Designing a nanobody against 4-oxalocrotonate tautomerase

Target sequence: MPHVIVKMIEGRSEEQKQALTAEVTKAVMTALGSAESSVSVAIQDFPRDAWTDKVYVPDIQGQPELVYKKPGYDPFK

Starting nanobody: QVQLQESGGGLVQAGGSLRLSCAASGSSISGAIVGWYRQAPGKQREFVAISLESMIAYAGSVKGRFTISRDNAKNTVYLQMNSLEPEDTAVYYCNVLLSGRDYWGQGTQVTVSA

The two are predicted to dock like this:
């Protein structure tokens, strides 16, 4: 039962979010062989000024063993 | 083994309409995820439309103008394209995900003149 959470900086349209959801669902089904009904996708927006404190620090910096693809940026440099 | 053949492309004036067809052979597309993608010269292939069982989604640039549909009895996927613009000029590709495997057509050219 894959559950995908996409955290992003706010400002994307509903059309972009729906397109993202459909493409992520398809990618999970292709890569894992999951049934469509087993896949769920959530999208959570954050203000830009909250990104470091609410997402980068807890999820990326604080859980490095969960990060299978690292960002090409570092907000502390 | 699934084979996909697109048709219905061509030259059309801006404001016009075309209907693309994608005929599948080798297996039924019932229950498959179906979609349309396009590639303009010198650009990366981009998403146009996708039909999952639970949802249909469109690229923002085509929403309200294009409609994806299918006829499982004819084993065919369609893309109705209305209010065409020169920016819609591209090779259009049919895509089918069936039994965990992606299948792609060879593409059909759509050219929209001003």
């Amino acid at each position: 039962m894959p559950h995908v959470i996409v955290k992003m900086i706010e400002g994307r349209s509903e059309e972009q979010k729906q397109a993202l959801t459909a493409e992520v669902t398809k990618a999970v089904m292709t890569a894992l062989g999951s049934a469509e009904s087993s896949v769920s996708v959530a999208i959570q927006d954050f203000p830009r000024d909250a990104w470091t404190d609410k997402v980068y620090v807890p999820d990326i910096q604080g859980q490095p063993e969960l990060v299978y693809k690292k960002p090409g940026y570092d907000p502390f440099k | 083994q699934v084979q996909l053949q697109e048709s219905g492309g061509g030259l059309v004036q801006a404001g016009g309409s075309l209907r693309l067809s994608c005929a599948a052979s080798g297996s039924s597309i019932s229950g498959a995820i179906v979609g349309w993608y396009r590639q303009a010269p010198g650009k990366q292939r981009e998403f146009v439309a996708i039909s999952l069982e639970s949802m249909i989604a469109y690229a923002g640039s085509v929403k309200g103008r294009f409609t994806i549909s299918r006829d499982n009895a004819k084993n065919t996927v369609y893309l109705q394209m209305n209010s065409l613009e020169p920016e819609d000029t591209a090779v259009y590709y049919c895509n089918v995900l069936l039994s965990g495997r992606d299948y792609w057509g060879q593409g059909t050219q759509v050219t929209v003149s001003a």

The site on the tautomerase is a helical stretch from Glu15 to Thr30, followed by a loop and Glu36. At the start, the nanobody's CDR2 lies against target Thr21, Ala22, Thr25, Lys26 and Glu36, its CDR1 meets Met29, and its CDR3 meets Lys26. Framework residues reach target Glu15, Ala19, Glu23 and Lys26. Numbering runs sequentially along each chain rather than following an antibody scheme, and every substitution is in the nanobody. All structures and rankings are computed, and none has been checked by experiment.

How does a mutant with Ile33→Val in CDR1 and Ala57→Asn in CDR2 compare with the starting design?

Prediction: It ranks lower, and the start is kept. Ile33 packs against target Met29, while Ala57 grazes Gln18, Ala19 and Ala22. The mutant has no reliable binding geometry. Valine may fall short of the methionine, or asparagine may crowd the helix, but the paired change cannot separate the two.

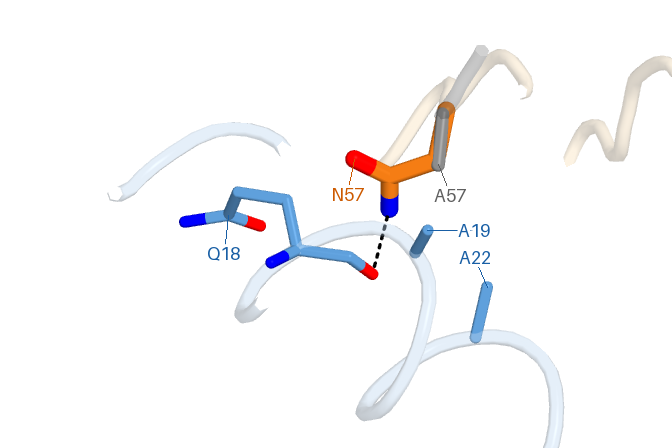
Ala57→Asn beside target Gln18, Ala19 and Ala22, with the old side chain gray, the new one orange and target residues blue. Each close-up shows one of several predicted models, with close polar atoms joined by dashes; the text follows the consensus of the predictions, so the two can differ.

What does Leu52→His in CDR2 do to the starting design?

Prediction: The mutant ranks lower. Leu52 rests on target Ala22, Thr25 and Glu36, whereas with histidine the nanobody cannot be placed with confidence. A rigid, polar ring probably fits this patch less well than an aliphatic chain.

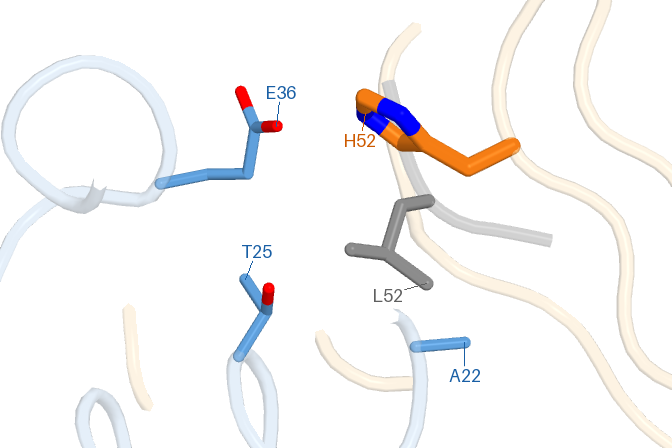
Leu52→His with target Ala22, Thr25 and Glu36.

What follows from Ile50→Val in CDR2 together with Gly100→Asn in CDR3?

Prediction: This mutant ranks higher and becomes the best design so far. Val50 packs on target Lys26, as isoleucine does. Where Gly100 only brushes target Thr30, Asn100 hydrogen-bonds to the backbone of Met29 and Ser34 and lies against Gly33. Elsewhere, binder Ala57 gains contact with target Gln18 and binder Leu97 with Met29, while binder Asp102 loses its salt bridge to Lys26. An amide suits the exposed backbone at a helix end, making Asn100 a plausible contributor, though neither substitution is tested alone.

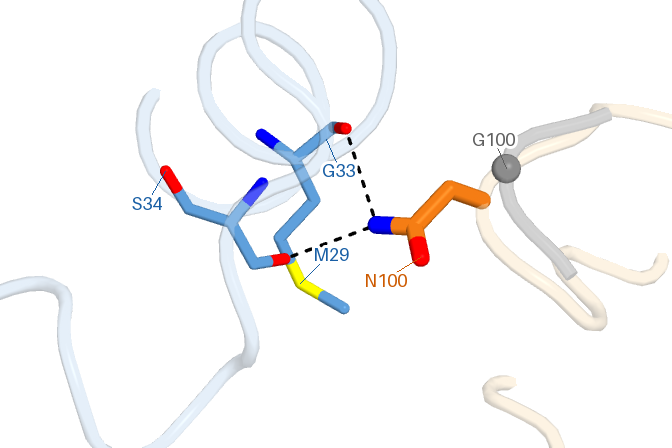
Gly100→Asn with target Met29, Gly33 and Ser34.

With those two carried forward, how do Ser54→Arg and Ala57→Ser in CDR2 fare?

Prediction: They rank far lower. Ser54 hydrogen-bonds to target Glu36 through both backbone and side chain, and Ala57 packs on Gln18. No dependable arrangement emerges for the mutant. Arginine complements glutamate in charge but may be too long to replace serine here, and the polar side chain at 57 could also be responsible.

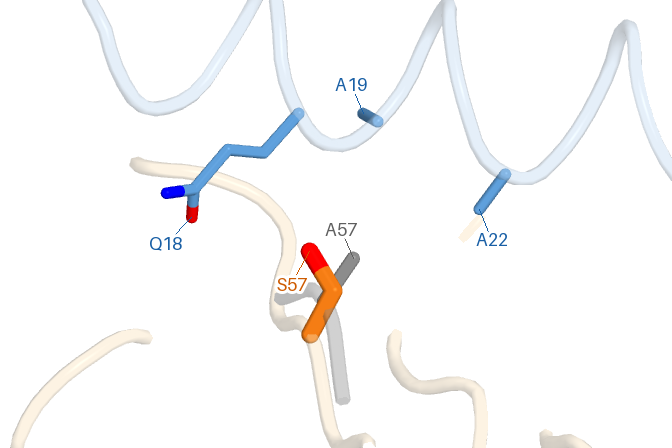
Ala57→Ser, overlaid on the earlier design's pose, with target Gln18, Ala19 and Ala22.

Where does a mutant with Tyr58→Lys in CDR2 and Leu97→Asn in CDR3 rank?

Prediction: Far lower than the best design so far. Tyr58 hardly reaches target Glu15, but Leu97 packs against Lys26, Met29 and Thr30. The mutant's placement is uncertain. Putting an amide on that largely nonpolar surface is a likely cost, although the lysine may contribute.

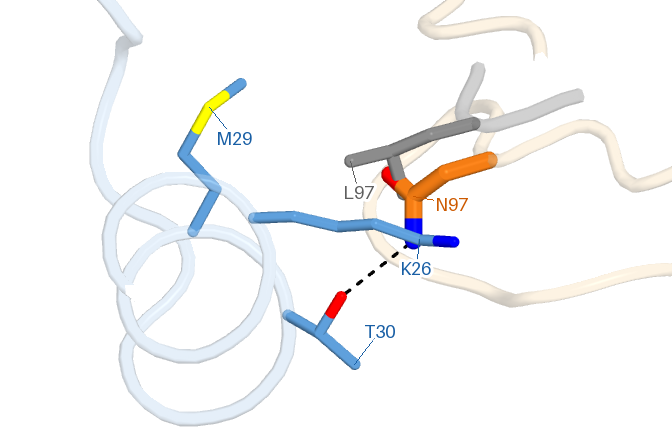
Leu97→Asn with target Lys26, Met29 and Thr30.

What is the effect of Leu52→Lys with Tyr58→Arg, both in CDR2?

Prediction: The pair ranks much lower. Leu52 lies on target Ala22, Thr25 and Glu36, and Tyr58 skims Glu15. Both new positive charges have a glutamate nearby, yet no convincing complex forms. As with histidine, position 52 may resist a polar group, though the arginine's share is unknown.

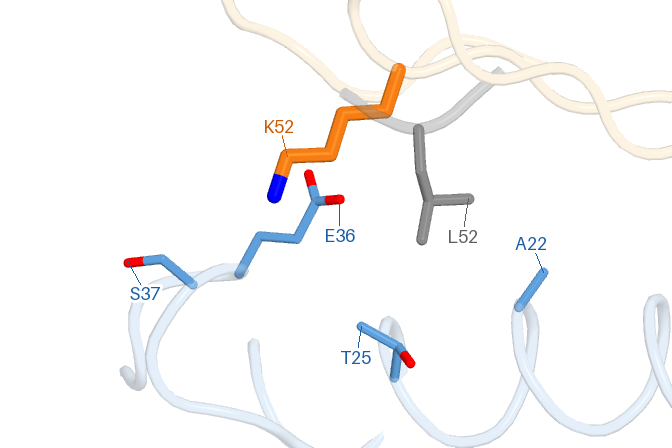
Leu52→Lys, overlaid on the earlier design's pose, with target Ala22, Thr25, Glu36 and Ser37.

How does Ala57→Pro in CDR2 fare on its own?

Prediction: It ranks higher, and proline joins the best design so far. Like alanine, it packs on target Gln18. Binder Phe47 and Val50 now reach target Ala22, and binder Ile33 reaches Glu36, while Leu52 leaves Thr25 and Ser54 loses its hydrogen bonds to Glu36. These mixed changes do not clearly explain the gain. Proline restricts the backbone and may steady the loop.

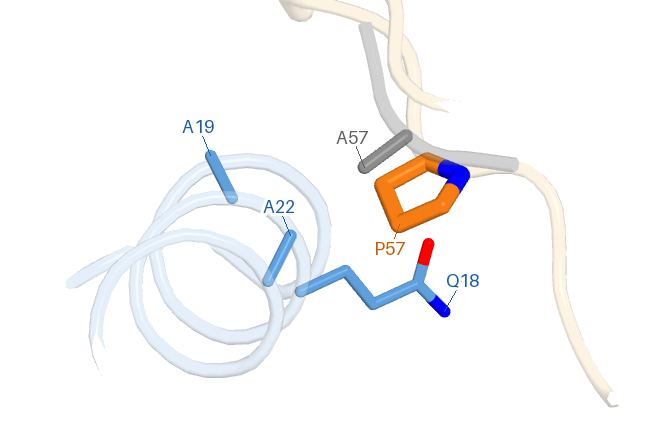
Ala57→Pro with target Gln18, Ala19 and Ala22.

What happens with Leu52→Met in CDR2 and Asn95→Asp in CDR3?

Prediction: The mutant ranks higher, so both substitutions enter the best design so far. Met52 keeps leucine's contacts with target Ala22 and Glu36 and recovers Thr25. Asp95 replaces a hydrogen bond to target Lys26 with a salt bridge. Binder Ser54 regains its bonds to Glu36 and Met55 packs on Thr21, although Phe47 and Val50 draw back from Ala22. A flexible hydrophobic chain and a complementary charge both make chemical sense, and either could account for the gain.

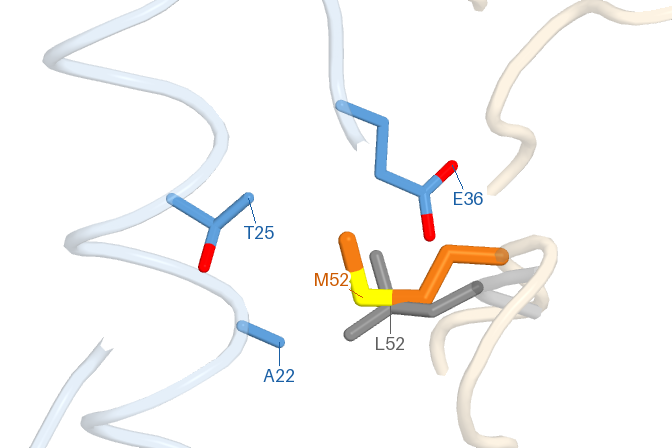
Leu52→Met with target Ala22, Thr25 and Glu36.

What does Pro57→Asn in CDR2 do to this design?

Prediction: It ranks far lower. Proline packs on target Gln18, and with asparagine there is no trustworthy model of the complex. Since alanine also serves here, lost rigidity is probably only part of the reason. The position seems to prefer a compact, nonpolar residue.

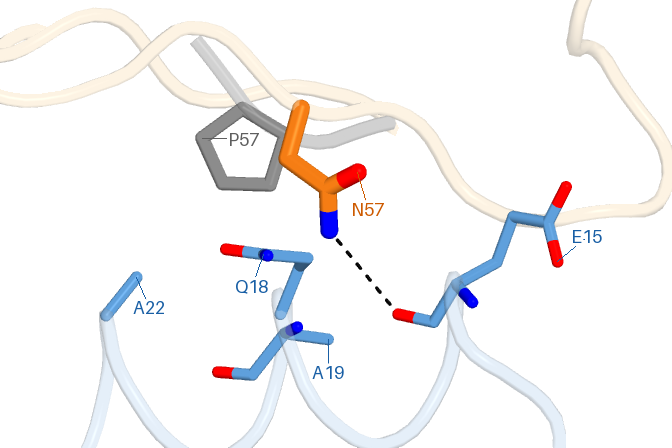
Pro57→Asn with target Glu15, Gln18, Ala19 and Ala22.

How does the neighboring CDR2 substitution, Tyr58→Met, compare?

Prediction: This mutant ranks lower. Either side chain makes only glancing contact with target Glu15, so direct contacts do not explain the result. Binder Val50 gains Ala22, but Ser54 loses its bonds to target Glu36 and Met55 leaves Thr21. Tyrosine may help support the shape of CDR2.

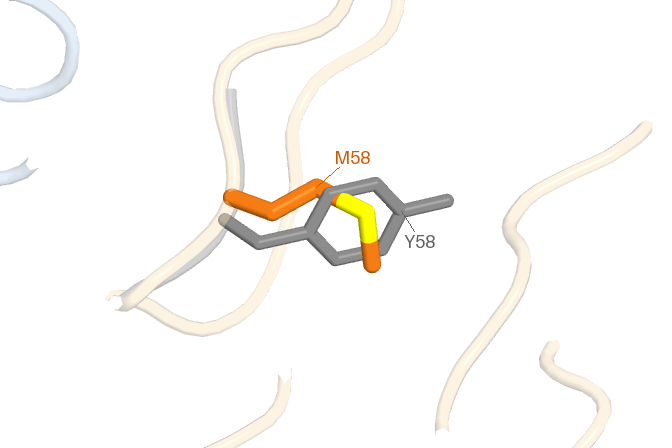
Tyr58→Met, with no target residue near enough to be drawn.

What comes of Asp95→Tyr and Asn100→Asp, both in CDR3?

Prediction: Together they rank much lower. Tyr95 packs against target Lys26 but cannot form aspartate's salt bridge. Asp100 only grazes target Met29, Thr30 and Gly33, with asparagine's backbone bonds gone. Although similar in shape, a carboxylate cannot donate hydrogen bonds to carbonyls as an amide can. Binder Ile33 also leaves Lys26, and Ser54 releases Glu36. Either substitution could drive the drop.

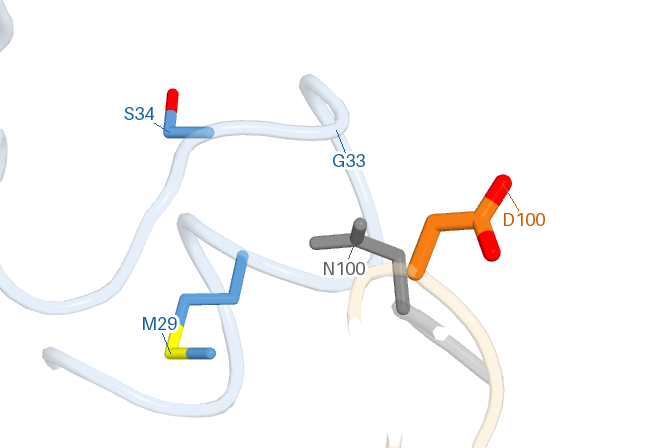
Asn100→Asp with target Met29, Gly33 and Ser34.

How do Leu97→Val and Asn100→Lys in CDR3 affect the ranking?

Prediction: The mutant falls far lower. Leu97 covers target Met29 and Thr30, while the shorter valine meets Lys26 and Met29. Lys100 still packs on target Gly33 and bonds to Met29 backbone to backbone, but the link to Ser34 disappears. Contacts shift elsewhere too, with binder Met52 leaving Glu36 and Phe47 leaving Glu23. The pair may seat CDR3 less well at the helix end.

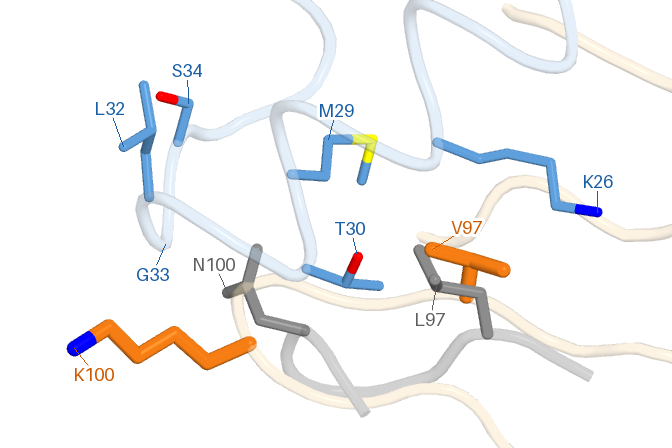
Asn100→Lys and Leu97→Val with target Lys26, Met29, Thr30, Leu32, Gly33 and Ser34.

What is the result of Val50→Ala in CDR2?

Prediction: It ranks lower than the best design so far. Valine lightly touches target Ala22, Glu23 and Lys26, whereas alanine makes no consistent contact. Binder Glu53 gains packing on target Glu36, but Met52 loses it, Ser54 loses its backbone bond there, and Phe47 leaves Glu23. Valine's bulk probably fills space that supports its neighbors.

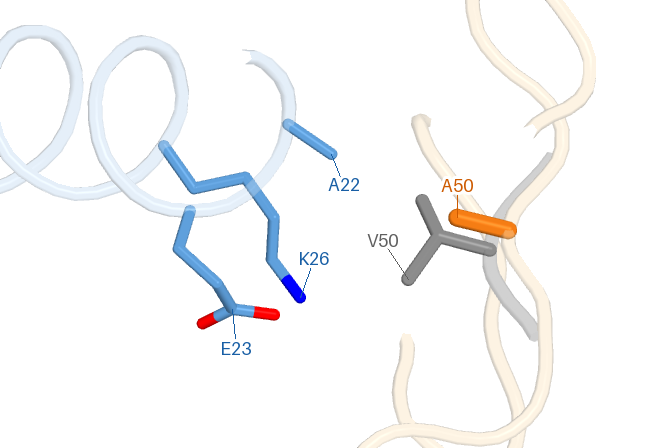
Val50→Ala with target Ala22, Glu23 and Lys26.

How does a mutant with Ile33→Leu in CDR1 and Glu53→Asp in CDR2 fare?

Prediction: It ranks far lower. Leu33 retains isoleucine's packing on target Lys26 and Met29 and adds Glu36. Asp53 keeps the backbone bond to Glu36 and now packs against it, still placing like charges close together. Binder Met52 loses its Glu36 contact and Ser54 its backbone bond, while Phe47 leaves Glu23. These conservative changes may disturb the fit around Glu36, but the contacts do not readily explain so large a drop.

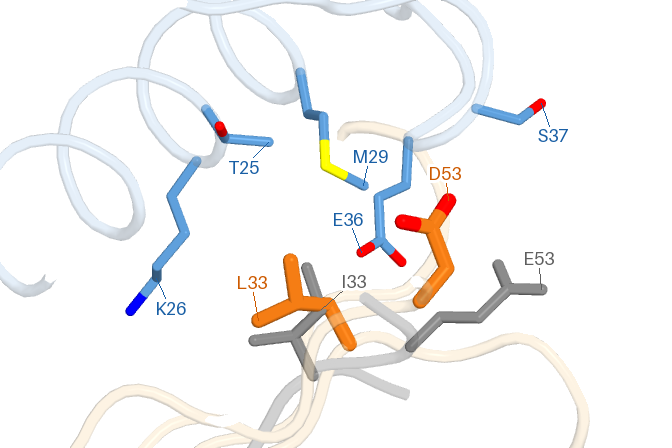
Ile33→Leu and Glu53→Asp with target Thr25, Lys26, Met29, Glu36 and Ser37.

What do Tyr58→Phe in CDR2 and Asn100→Gly in CDR3 do?

Prediction: The pair ranks lower. Phe58, like tyrosine, scarcely meets target Glu15. Gly100 brushes target Met29 and Thr30 but lacks the amide that bonds to the Met29 and Ser34 backbone. That loss is the more visible explanation, although tyrosine's hydroxyl may also matter.

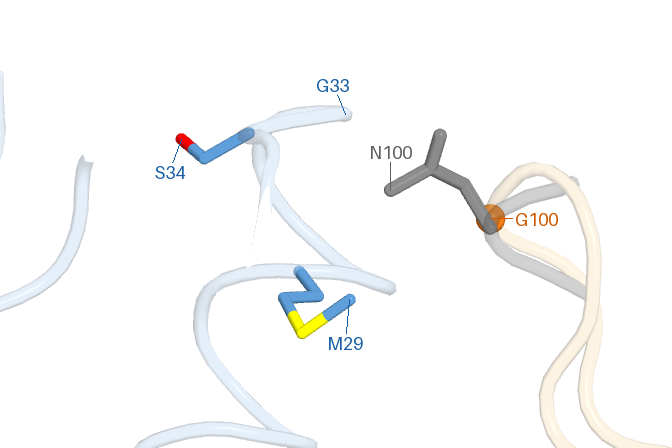
Asn100→Gly with target Met29, Gly33 and Ser34.

Where do Met55→Leu in CDR2 and Asn100→Ala in CDR3 place the design?

Prediction: Much lower. Leu55 preserves methionine's packing on target Gln18 and Thr21. Ala100 trades asparagine's hydrogen bonds for faint contact with target Met29, Thr30 and Gly33, and binder Ser54 lets go of Glu36. The missing amide again looks costly, though an effect of leucine cannot be excluded.

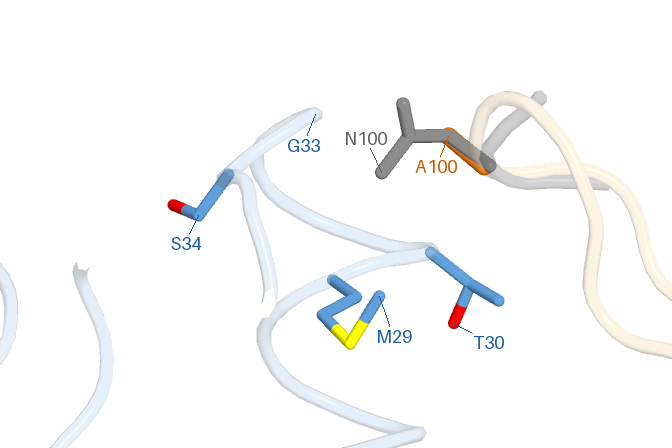
Asn100→Ala with target Met29, Thr30, Gly33 and Ser34.

What happens with Glu53→Gly alone in CDR2?

Prediction: The mutant ranks far lower. Glu53 forms a backbone hydrogen bond to target Glu36 despite their like charges. Glycine removes that repulsion but holds no lasting contact, and binder Ser54 loses Glu36 while Met55 loses Gln18. Glycine's flexibility may loosen the loop that presents these groups.

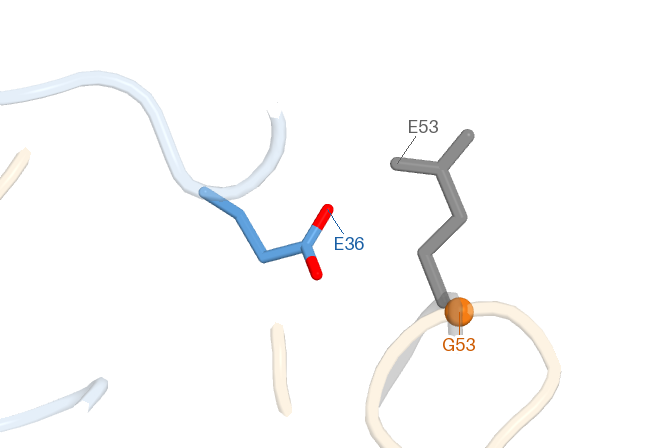
Glu53→Gly with target Glu36.

How do Pro57→Ser in CDR2 and Asn100→Arg in CDR3 compare with the best design so far?

Prediction: They rank far lower. Pro57 packs on target Gln18, and Asn100 bonds to the backbone of Met29 and Ser34. With both replaced, the nanobody finds no well-defined position. Serine's polarity and flexibility or arginine's bulk could each be to blame.

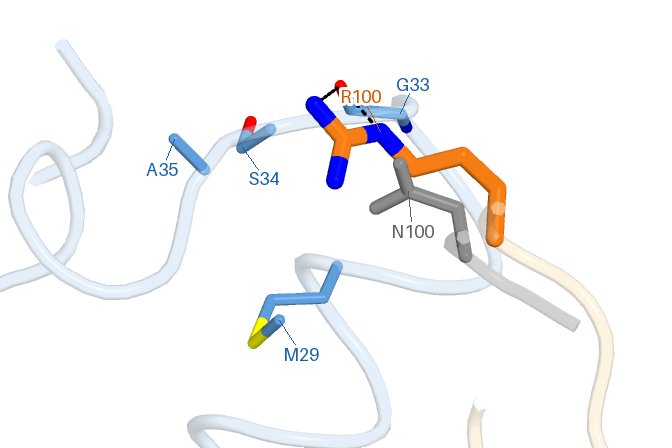
Asn100→Arg with target Met29, Gly33, Ser34 and Ala35.

The best design overall carries Ile50→Val, Leu52→Met, Ala57→Pro, Asn95→Asp and Gly100→Asn. It ranks far higher than the start, and its interface is predicted with moderate confidence.

Final nanobody: QVQLQESGGGLVQAGGSLRLSCAASGSSISGAIVGWYRQAPGKQREFVAVSMESMIPYAGSVKGRFTISRDNAKNTVYLQMNSLEPEDTAVYYCDVLLSNRDYWGQGTQVTVSA

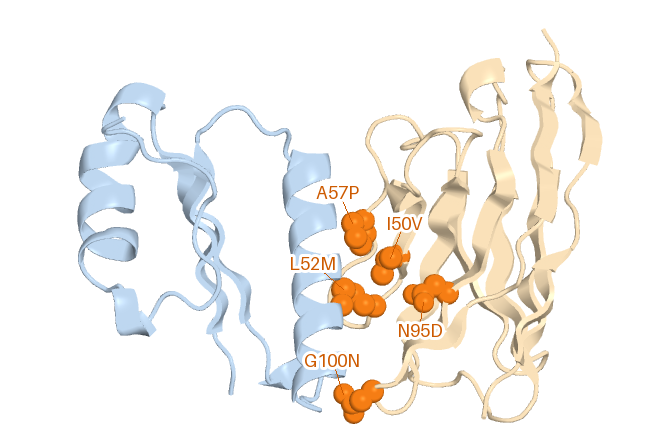
The whole final complex, with the target pale blue, the nanobody pale orange and side chains that differ from the start as orange spheres.

For this target, the predictions favor nonpolar packing along the helix with well-placed polar partners. On the binder, that means compact proline at 57 against target Gln18, methionine at 52 across Ala22, Thr25 and Glu36, at least valine's bulk at 50, and Ile33 and Leu97 on Met29. They favor Asp95 opposite target Lys26, an asparagine amide at 100 for the Met29 and Ser34 backbone, and Glu53 and Ser54 hydrogen-bonding to Glu36. The support for positions 33, 54, 95, 97 and 100 comes from paired substitutions and is less direct. Framework Tyr37, Phe47 and Lys63, which are never varied, complete the modelled interface at target Glu15, Ala19, Glu23 and Lys26.

The predictions argue against polar side chains at 52 and 57, alanine at 50, glycine at 53, and replacing Tyr58 despite its slight contact. Adding positive charge to CDR2 merely because target glutamates lie nearby finds no support either, since every mutant that does so ranks far lower.